The target is a DUF1631 domain-containing protein from a Betaproteobacteria bacterium.

Target sequence: MEQQMASLQQLKLISAKRQQSVDPTQFRRFKLAGRLEDQIALAQAMLERRTYTKERVRSVRDASGMRSSVQVHTRVKPWWWVMENGKLALSIRYGSRVIALSPKSNAIECASLNDVVQALATVKAVVEAGELDAAITAVSEKVRAGFKA

Starting minibinder sequence: SEEEEEEEFTQEILEEIIQFLIFFPKAEEKGFSEDALEDMEEFLEELLEEVESNGGNEELYEFIEALLEFVEALLKAL

Predicted complex (target, then binder):
Amino acid sequence: MEQQMASLQQLKLISAKRQQSVDPTQFRRFKLAGRLEDQIALAQAMLERRTYTKERVRSVRDASGMRSSVQVHTRVKPWWWVMENGKLALSIRYGSRVIALSPKSNAIECASLNDVVQALATVKAVVEAGELDAAITAVSEKVRAGFKA
Amino acid sequence: SEEEEEEEFTQEILEEIIQFLIFFPKAEEKGFSEDALEDMEEFLEELLEEVESNGGNEELYEFIEALLEFVEALLKAL
């Protein structure tokens, strides 16, 4: 009896490469789109006179030293403010920095909180289409550069 | 190799953390502004997602998460 030895020919061999990291542009796009969703949810909650917190999943160690997931709530700061003329200004933020929406404009004028919701939804679609990738990269690089000085 | 690629990723993240840690005492000397803390939070959130997406080093994830929690606590105190 010849025992069949473990052999590579018994396996379905393929050529593959494990993806090491997410493309930075796609990750930044995804992250900003998520923050835009947070802003929409905040604005909608304020229209309904409710509070809003963002739910996040965090990994923590339990009593046995094993990692587990817990749900935490974080406050969301509004990206809009009331101008002197009584209308709202909305900026799109990355950290403390404002994303340039055009060469000369860094904010959107809104007549009401309902208009803020619609403006945020429009910007989210623009971000998801990739139309702000260069502007997002520029502010991200400025943030990172601030740590290298 | 897969081991070399994982080591390169870990080294890249450690270099980013080192730059952050060099920055941190300078920001503290000036008093943590809300702007500085918001930039720190954004940076750490990006690093944490990079490590999580890479399926990476659990110790590295925990270290970045602790830094993020500290920055978020400072923001909450404002």
């Amino acid at each position: 009896m010849e025992q069949q030895m473990a052999s590579l020919q018994q396996l379905k061999l393929i050529s593959a490469k494990r993806q090491q990291s997410v493309d930075p542009t796609q990750f930044r796009r995804f992250k900003l789109a998520g923050r835009l969703e947070d802003q929409i949810a905040l604005a909608q909650a304020m229209l309904e006179r409710r509070t809003y917190t963002k739910e996040r999943v965090r990994s923590v160690r339990d009593a046995s030293g094993m990692r587990s997931s817990v749900q935490v709530h974080t406050r969301v700061k509004p990206w809009w403010w009331v101008m002197e003329n009584g209308k709202l200004a909305l900026s799109i933020r990355y950290g403390s920095r404002v994303i340039a929406l055009s060469p000369k404009s860094n904010a959107i004028e809104c007549a009401s909180l309902n208009d803020v919701v619609q403006a945020l939804a429009t910007v989210k679609a623009v971000v998801e289409a990739g139309e702000l990738d260069a502007a997002i990269t520029a502010v991200s690089e400025k943030v990172r550069a601030g740590f290298k000085a | 190799s897969e081991e070399e690629e994982e080591e390169e990723f870990t080294q890249e993240i450690l270099e980013e953390i080192i730059q952050f840690l060099i920055f941190f005492p300078k920001a503290e000397e000036k008093g943590f502004s809300e702007d500085a803390l918001e930039d720190m939070e954004e940076f750490l959130e990006e690093l944490l997602e990079e490590v999580e997406s890479n399926g990476g080093n659990e110790e590295l994830y925990e270290f970045i998460e602790a830094l993020l929690e500290f920055v978020e606590a400072l923001l909450k105190a404002l």

All structures and binding effects described here are computed predictions rather than measurements.

The first mutant is Gln19→Leu + Asp35→Phe + Phe43→Leu + Asn54→Trp. In the starting binder, Gln19 rests against target Lys148, Asp35 against Ser96, and Phe43 against Arg144 and Phe147, while Asn54 grazes Ser21. Predicted affinity decreases sharply, and no reliable complex emerges. Losing the aromatic ring at 43 may contribute, but the four swaps cannot be separated.

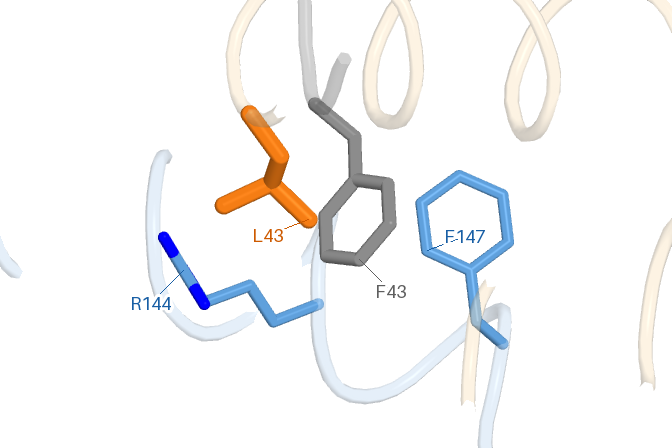
Phe43→Leu, overlaid on the earlier pose near Arg144 and Phe147, with the old side chain gray, the new one orange and target residues blue. Only one of the repeated predictions is pictured each time, with dashes for its possible hydrogen bonds; the text goes by what most predictions agree on, which may be fewer bonds.

Glu69→Asp shortens an acid on the binder's third helix that only brushes target Arg58. Predicted affinity is essentially unchanged. Asp69 forms a salt bridge with Arg58, but an exposed ion pair may gain little over the same charges surrounded by water.

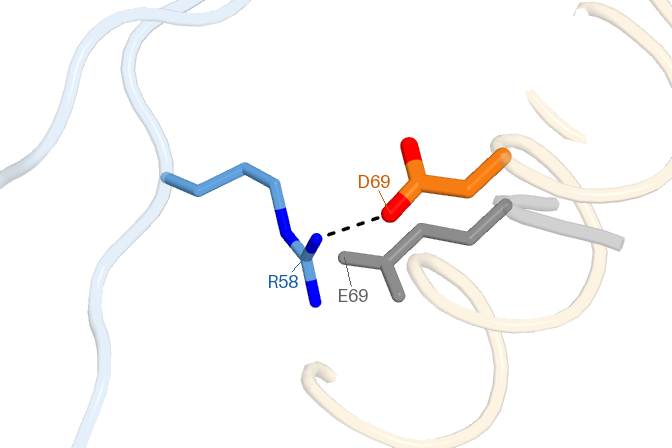
Glu69→Asp beside target Arg58.

In Glu50→Lys + Asn54→Tyr + Glu65→Asp + Glu72→Ser, two salt-bridging residues are replaced: Glu50 pairs with target Arg144, and Glu72 with Arg56 and Arg58. Asn54 and Glu65 touch the target only lightly. Predicted affinity holds level. Lys50 puts a like charge near Arg144 and Ser72 loses contact, while Tyr54 meets target Gln20 and Asp65 pairs with Arg56 and Arg58. Gains and losses may cancel, or these contacts may all count for little.

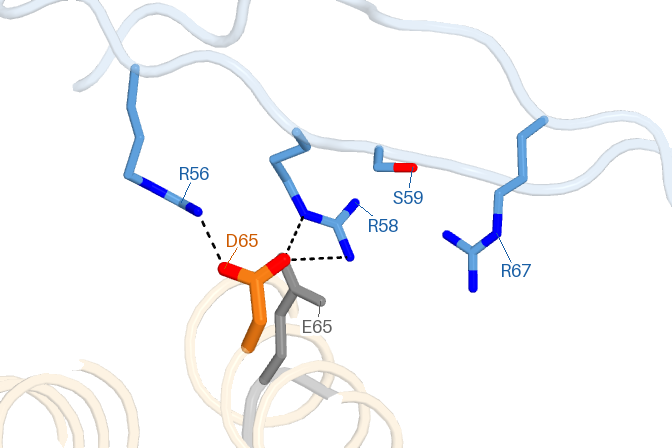
Glu65→Asp with target Arg56, Arg58, Ser59 and Arg67.

Phe23→Leu alters a first-helix residue that lies against target Gly146 and Phe147. This single swap decreases predicted affinity steeply and leaves the binder without a dependable placement. Leucine is also hydrophobic, so the site probably needs the reach or flat face of the phenyl ring.

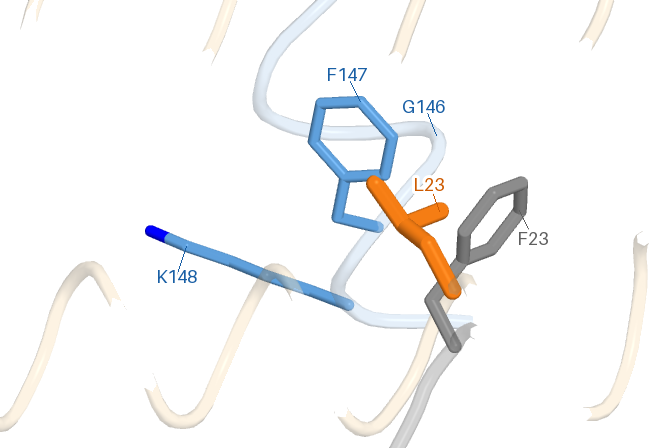
Phe23→Leu, overlaid on the earlier pose near target Gly146, Phe147 and Lys148.

On the second helix, Glu49→Phe replaces an acid that leans on target Phe27. Predicted affinity increases. Phe49 contacts both Phe27 and Val22, although binder Asp39 loses its salt bridge to target Arg97. A ring likely suits this nonpolar patch better than a carboxylate, which is costly to strip of water. This mutant becomes the best design so far.

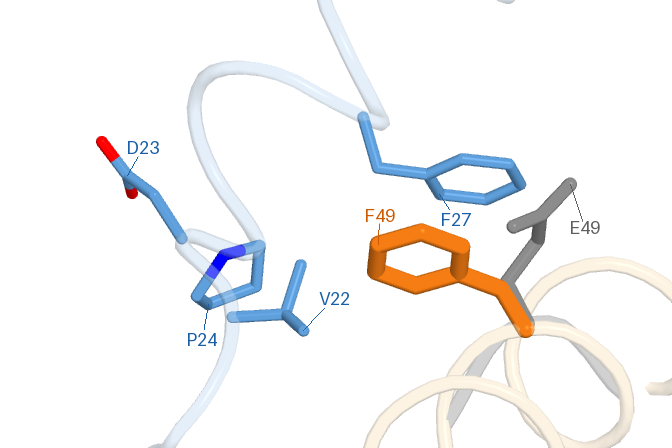
Glu49→Phe near target Val22, Asp23, Pro24 and Phe27, with the old binder overlaid on the new pose.

Glu58→Tyr changes a third-helix residue that, in this design, just skims target Arg61. There is no appreciable change in predicted affinity. Tyr58 finds no lasting partner, suggesting that a ring adds little without a surface to cover.

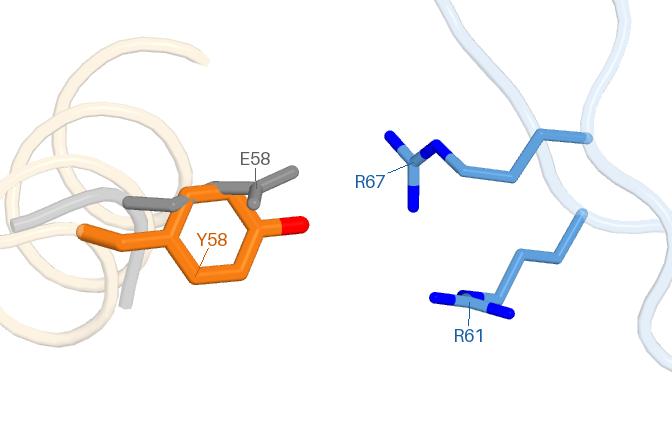
Glu58→Tyr near target Arg61 and Arg67.

The next mutant is Glu5→Arg + Glu34→Ala + Glu50→Pro + Leu78→Glu. Glu5 has no stable target contact, Glu34 pairs with target Lys77, Glu50 pairs with Arg144, and the backbone of Leu78 hydrogen-bonds to Arg75. Predicted affinity decreases. None of the new residues holds a contact, and binder Asp35 loses its salt bridge to target Arg93. The lost polar contacts could be responsible, as could proline's tendency to disrupt a helix.

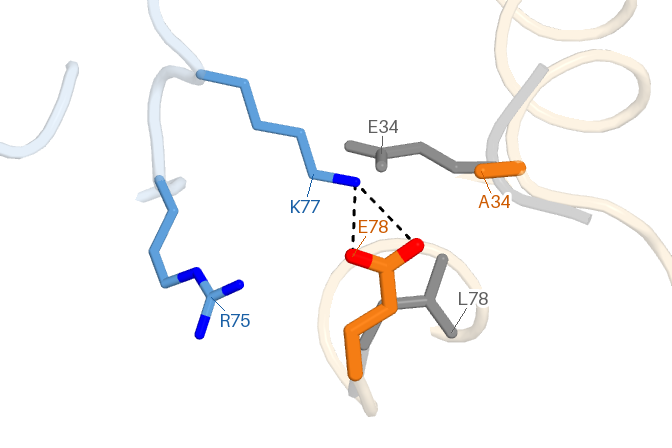
Glu34→Ala + Leu78→Glu near target Arg75 and Lys77.

Glu12→Met + Phe20→Asp + Phe49→Tyr + Glu50→Ala spans the first two helices. Glu12 makes no regular contact, Phe20 sits against target Phe147, Phe49 covers Val22 and Phe27, and Glu50 pairs with Arg144. The result is a large decrease in predicted affinity, with no convincing docked arrangement. Placing a charge at 20, beside the target's aromatic ring, is a plausible cause, though it is not tested alone.

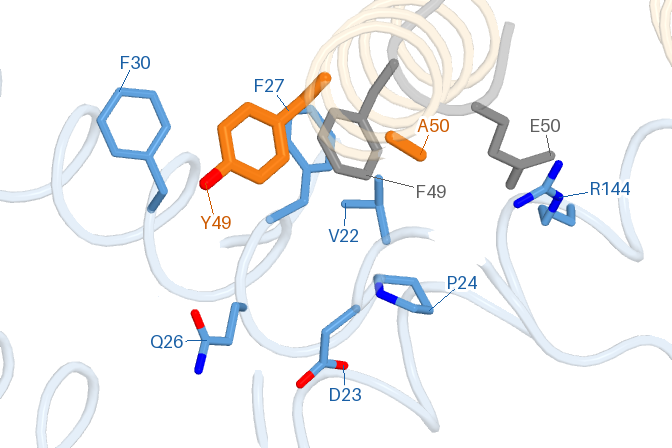
Phe49→Tyr + Glu50→Ala, overlaid on the earlier pose near target Val22, Pro24, Phe27 and Arg144.

Phe23→Leu + Glu46→Leu + Glu50→Asn + Glu58→Gln changes the ring against target Phe147 and three acids. Glu46 pairs with target Arg28, Lys31 and Arg144, hydrogen-bonds to Tyr94 and Ser140, and lies against Phe27. Glu50 also pairs with Arg144, and Glu58 grazes Arg61. Predicted affinity decreases greatly, and the binder's position becomes uncertain. Phe23→Leu has this effect by itself, so little can be learned about the other swaps.

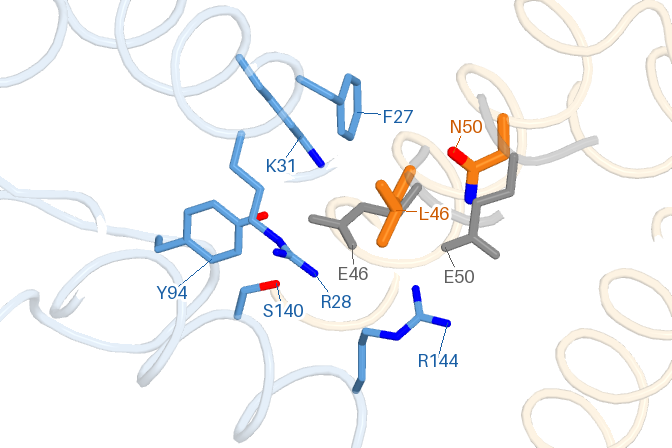
Glu46→Leu + Glu50→Asn among target Phe27, Arg28, Lys31, Tyr94, Ser140 and Arg144.

In Asp39→Thr + Met40→Ile + Phe43→Leu + Glu72→Pro, the original Asp39 hydrogen-bonds to target Ser96 and touches Val143. Met40 and Phe43 meet Phe147, with Phe43 also against Arg144, and Glu72 pairs with Arg56 and Arg58. Here predicted affinity decreases. Thr39 keeps the hydrogen bonds, and Ile40 and Leu43 still reach Phe147, but Pro72 makes no steady contact. Binder Phe20 and Phe23 also come off target Phe147 as binder Glu16 and Ile17 move onto it. The reshaped hydrophobic cluster may fit less well, and proline may strain the third helix.

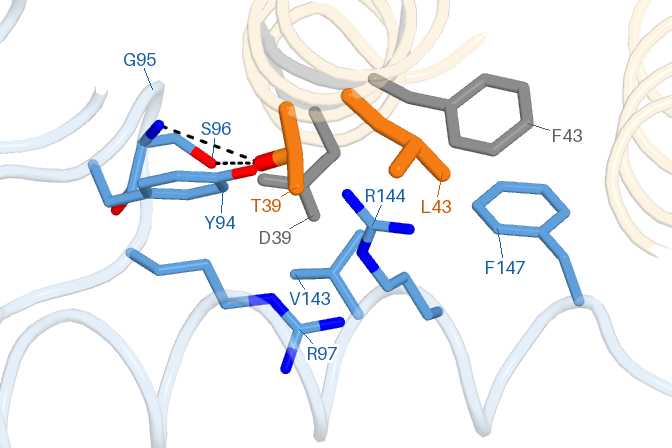
Asp39→Thr + Phe43→Leu near target Ser96, Val143, Arg144 and Phe147.

Another mutant combines Phe20→Leu + Asp39→Arg + Glu46→Ile + Leu68→Gln. Phe20 contacts target Phe147, Asp39 bonds to Ser96, Glu46 engages the basic group of Arg28, Lys31 and Arg144, and Leu68 brushes Arg58. A steep decrease in predicted affinity follows, without a credible complex. Trading acids for an arginine and a hydrocarbon probably suits this positively charged face poorly, and the lost ring at 20 may add to the damage.

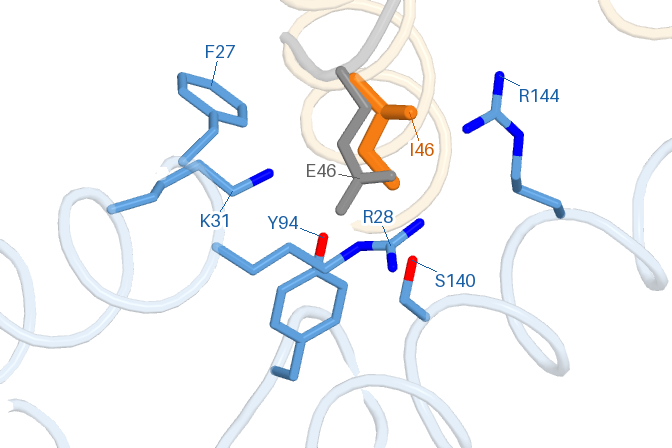
Glu46→Ile, overlaid on the earlier pose among target Phe27, Arg28, Lys31, Tyr94, Ser140 and Arg144.

Phe43→Lys changes only the residue lying against target Arg144 and Phe147. Predicted affinity decreases drastically, and no trustworthy binding geometry remains. Lysine likely costs twice, removing aromatic packing and bringing a positive charge toward the arginine.

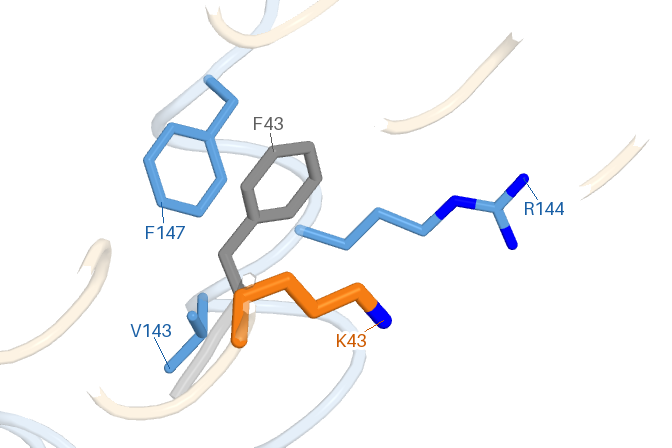
Phe43→Lys beside target Val143, Arg144 and Phe147.

Near the end of the third helix, Lys76→Asp reverses the charge of a residue that scarcely reaches target His73. Predicted affinity increases. Asp76 forms salt bridges with target Arg56 and Arg58 and a hydrogen bond with Thr74. Binder Glu72 gives up Arg58, while binder Glu41 gains a salt bridge to target Arg35. Replacing a positive charge with a negative one near these arginines probably helps more than merely rearranging acids does. This is now the best design so far.

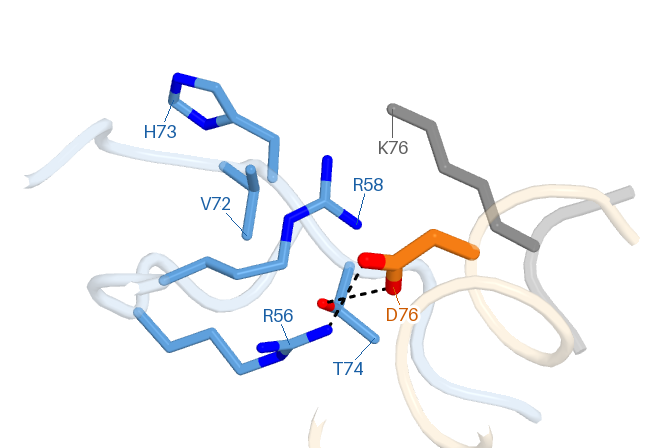
Lys76→Asp with target Arg56, Arg58, Val72, His73 and Thr74.

Gln19→Asn + Glu38→Asp + Phe43→Tyr + Glu72→Leu involves all three helices. At this stage Gln19 hydrogen-bonds to the backbone of target Ala149, Glu38 pairs with Arg93 and touches Gly95, Phe43 lies against Arg144 and Phe147, and Glu72 pairs with Arg56. Predicted affinity increases substantially. Asn19 now rests on Phe147, Asp38 keeps only Gly95, Tyr43 preserves the aromatic contacts, and Leu72 lies along Arg56. Elsewhere, binder Asp39 reaches target Phe147 and binder Glu69 pairs with Arg56, while binder Asp76 lets go of Arg58. Closer packing around Phe147 may help, but the contacts do not clearly explain so large a gain, and no single swap can be credited. All four carry forward in the best design so far.

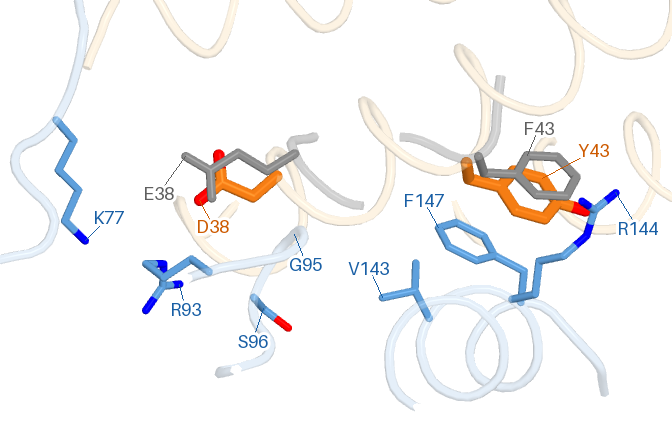
Glu38→Asp + Phe43→Tyr near target Arg93, Gly95, Arg144 and Phe147.

Ala73→Asn adds a polar group at a third-helix position with no persistent target contact. Predicted affinity stays about where it was. Asn73 hydrogen-bonds to target Arg58, but this probably just replaces a bond to water, and the swap is not kept.

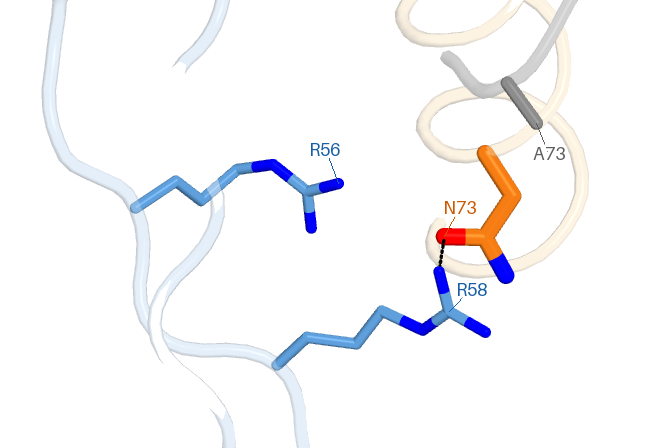
Ala73→Asn near target Arg56 and Arg58.

In Phe23→Trp + Asp38→Ser + Tyr43→Ile + Glu65→Val, the outgoing Phe23 touches target Phe147, Asp38 touches Gly95, Tyr43 touches Arg144 and Phe147, and Glu65 grazes Ser59. The combination decreases predicted affinity. Trp23, Ser38 and Ile43 keep those partners, with Ile43 adding Val143, but Val65 has none, and binder Asp35 loses its salt bridge to target Arg93. The outcome fits a preference for a ring at 43, although tryptophan's bulk or the removal of two acids could also matter.

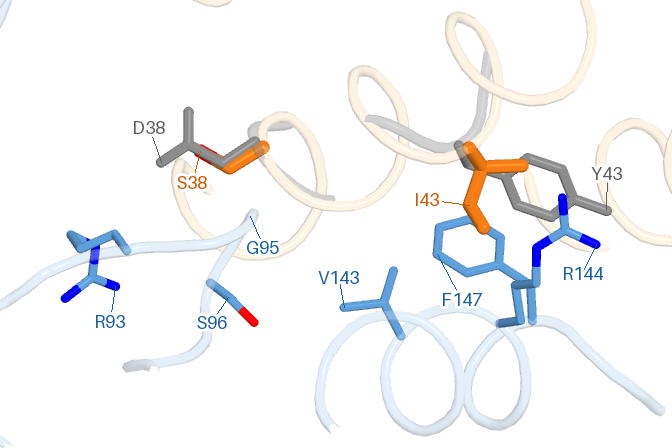
Tyr43→Ile + Asp38→Ser near target Arg93, Gly95, Val143, Arg144 and Phe147.

The best design overall carries Gln19→Asn + Glu38→Asp + Phe43→Tyr + Glu49→Phe + Glu72→Leu + Lys76→Asp. Its predicted affinity is far higher than that of the starting binder, and its interface is modelled with confidence.

Final sequence: SEEEEEEEFTQEILEEIINFLIFFPKAEEKGFSEDALDDMEEYLEELLFEVESNGGNEELYEFIEALLEFVLALLDAL

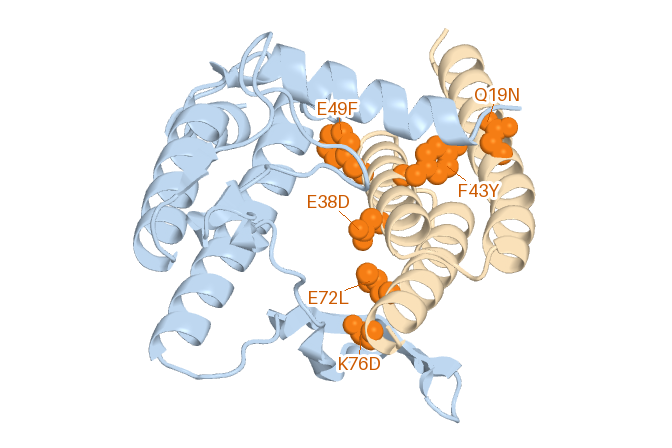
The whole final complex, with the target pale blue, the binder pale orange and side chains that differ from the start shown as orange spheres.

The predictions favor a binder that covers two nonpolar patches and offers acids to the basic residues around them. Target Phe147 is surrounded by binder Asn19, Phe20, Phe23, Asp39, Met40 and Tyr43. Single swaps give the firmest support to phenylalanine at 23 and an aromatic ring at 43, while the case for Phe20 rests on combined mutants. The other patch, target Val22, Pro24 and Phe27, favors phenylalanine over glutamate at binder position 49.

Around these patches, binder Glu42, Glu45 and Glu46 engage target Arg28, Lys31, Arg35 and Arg144, and binder Asp39 hydrogen-bonds to target Ser96, though none of these is tested alone. On the third helix, aspartate is favored over lysine at 76, near the target's basic strands. The predictions argue against leucine at 23 and lysine at 43 and, less directly, against aliphatic residues at 43, losing Phe20 or Glu46, and prolines within the helices. An added salt bridge or hydrogen bond to target Arg58, taken alone, brings little predicted gain.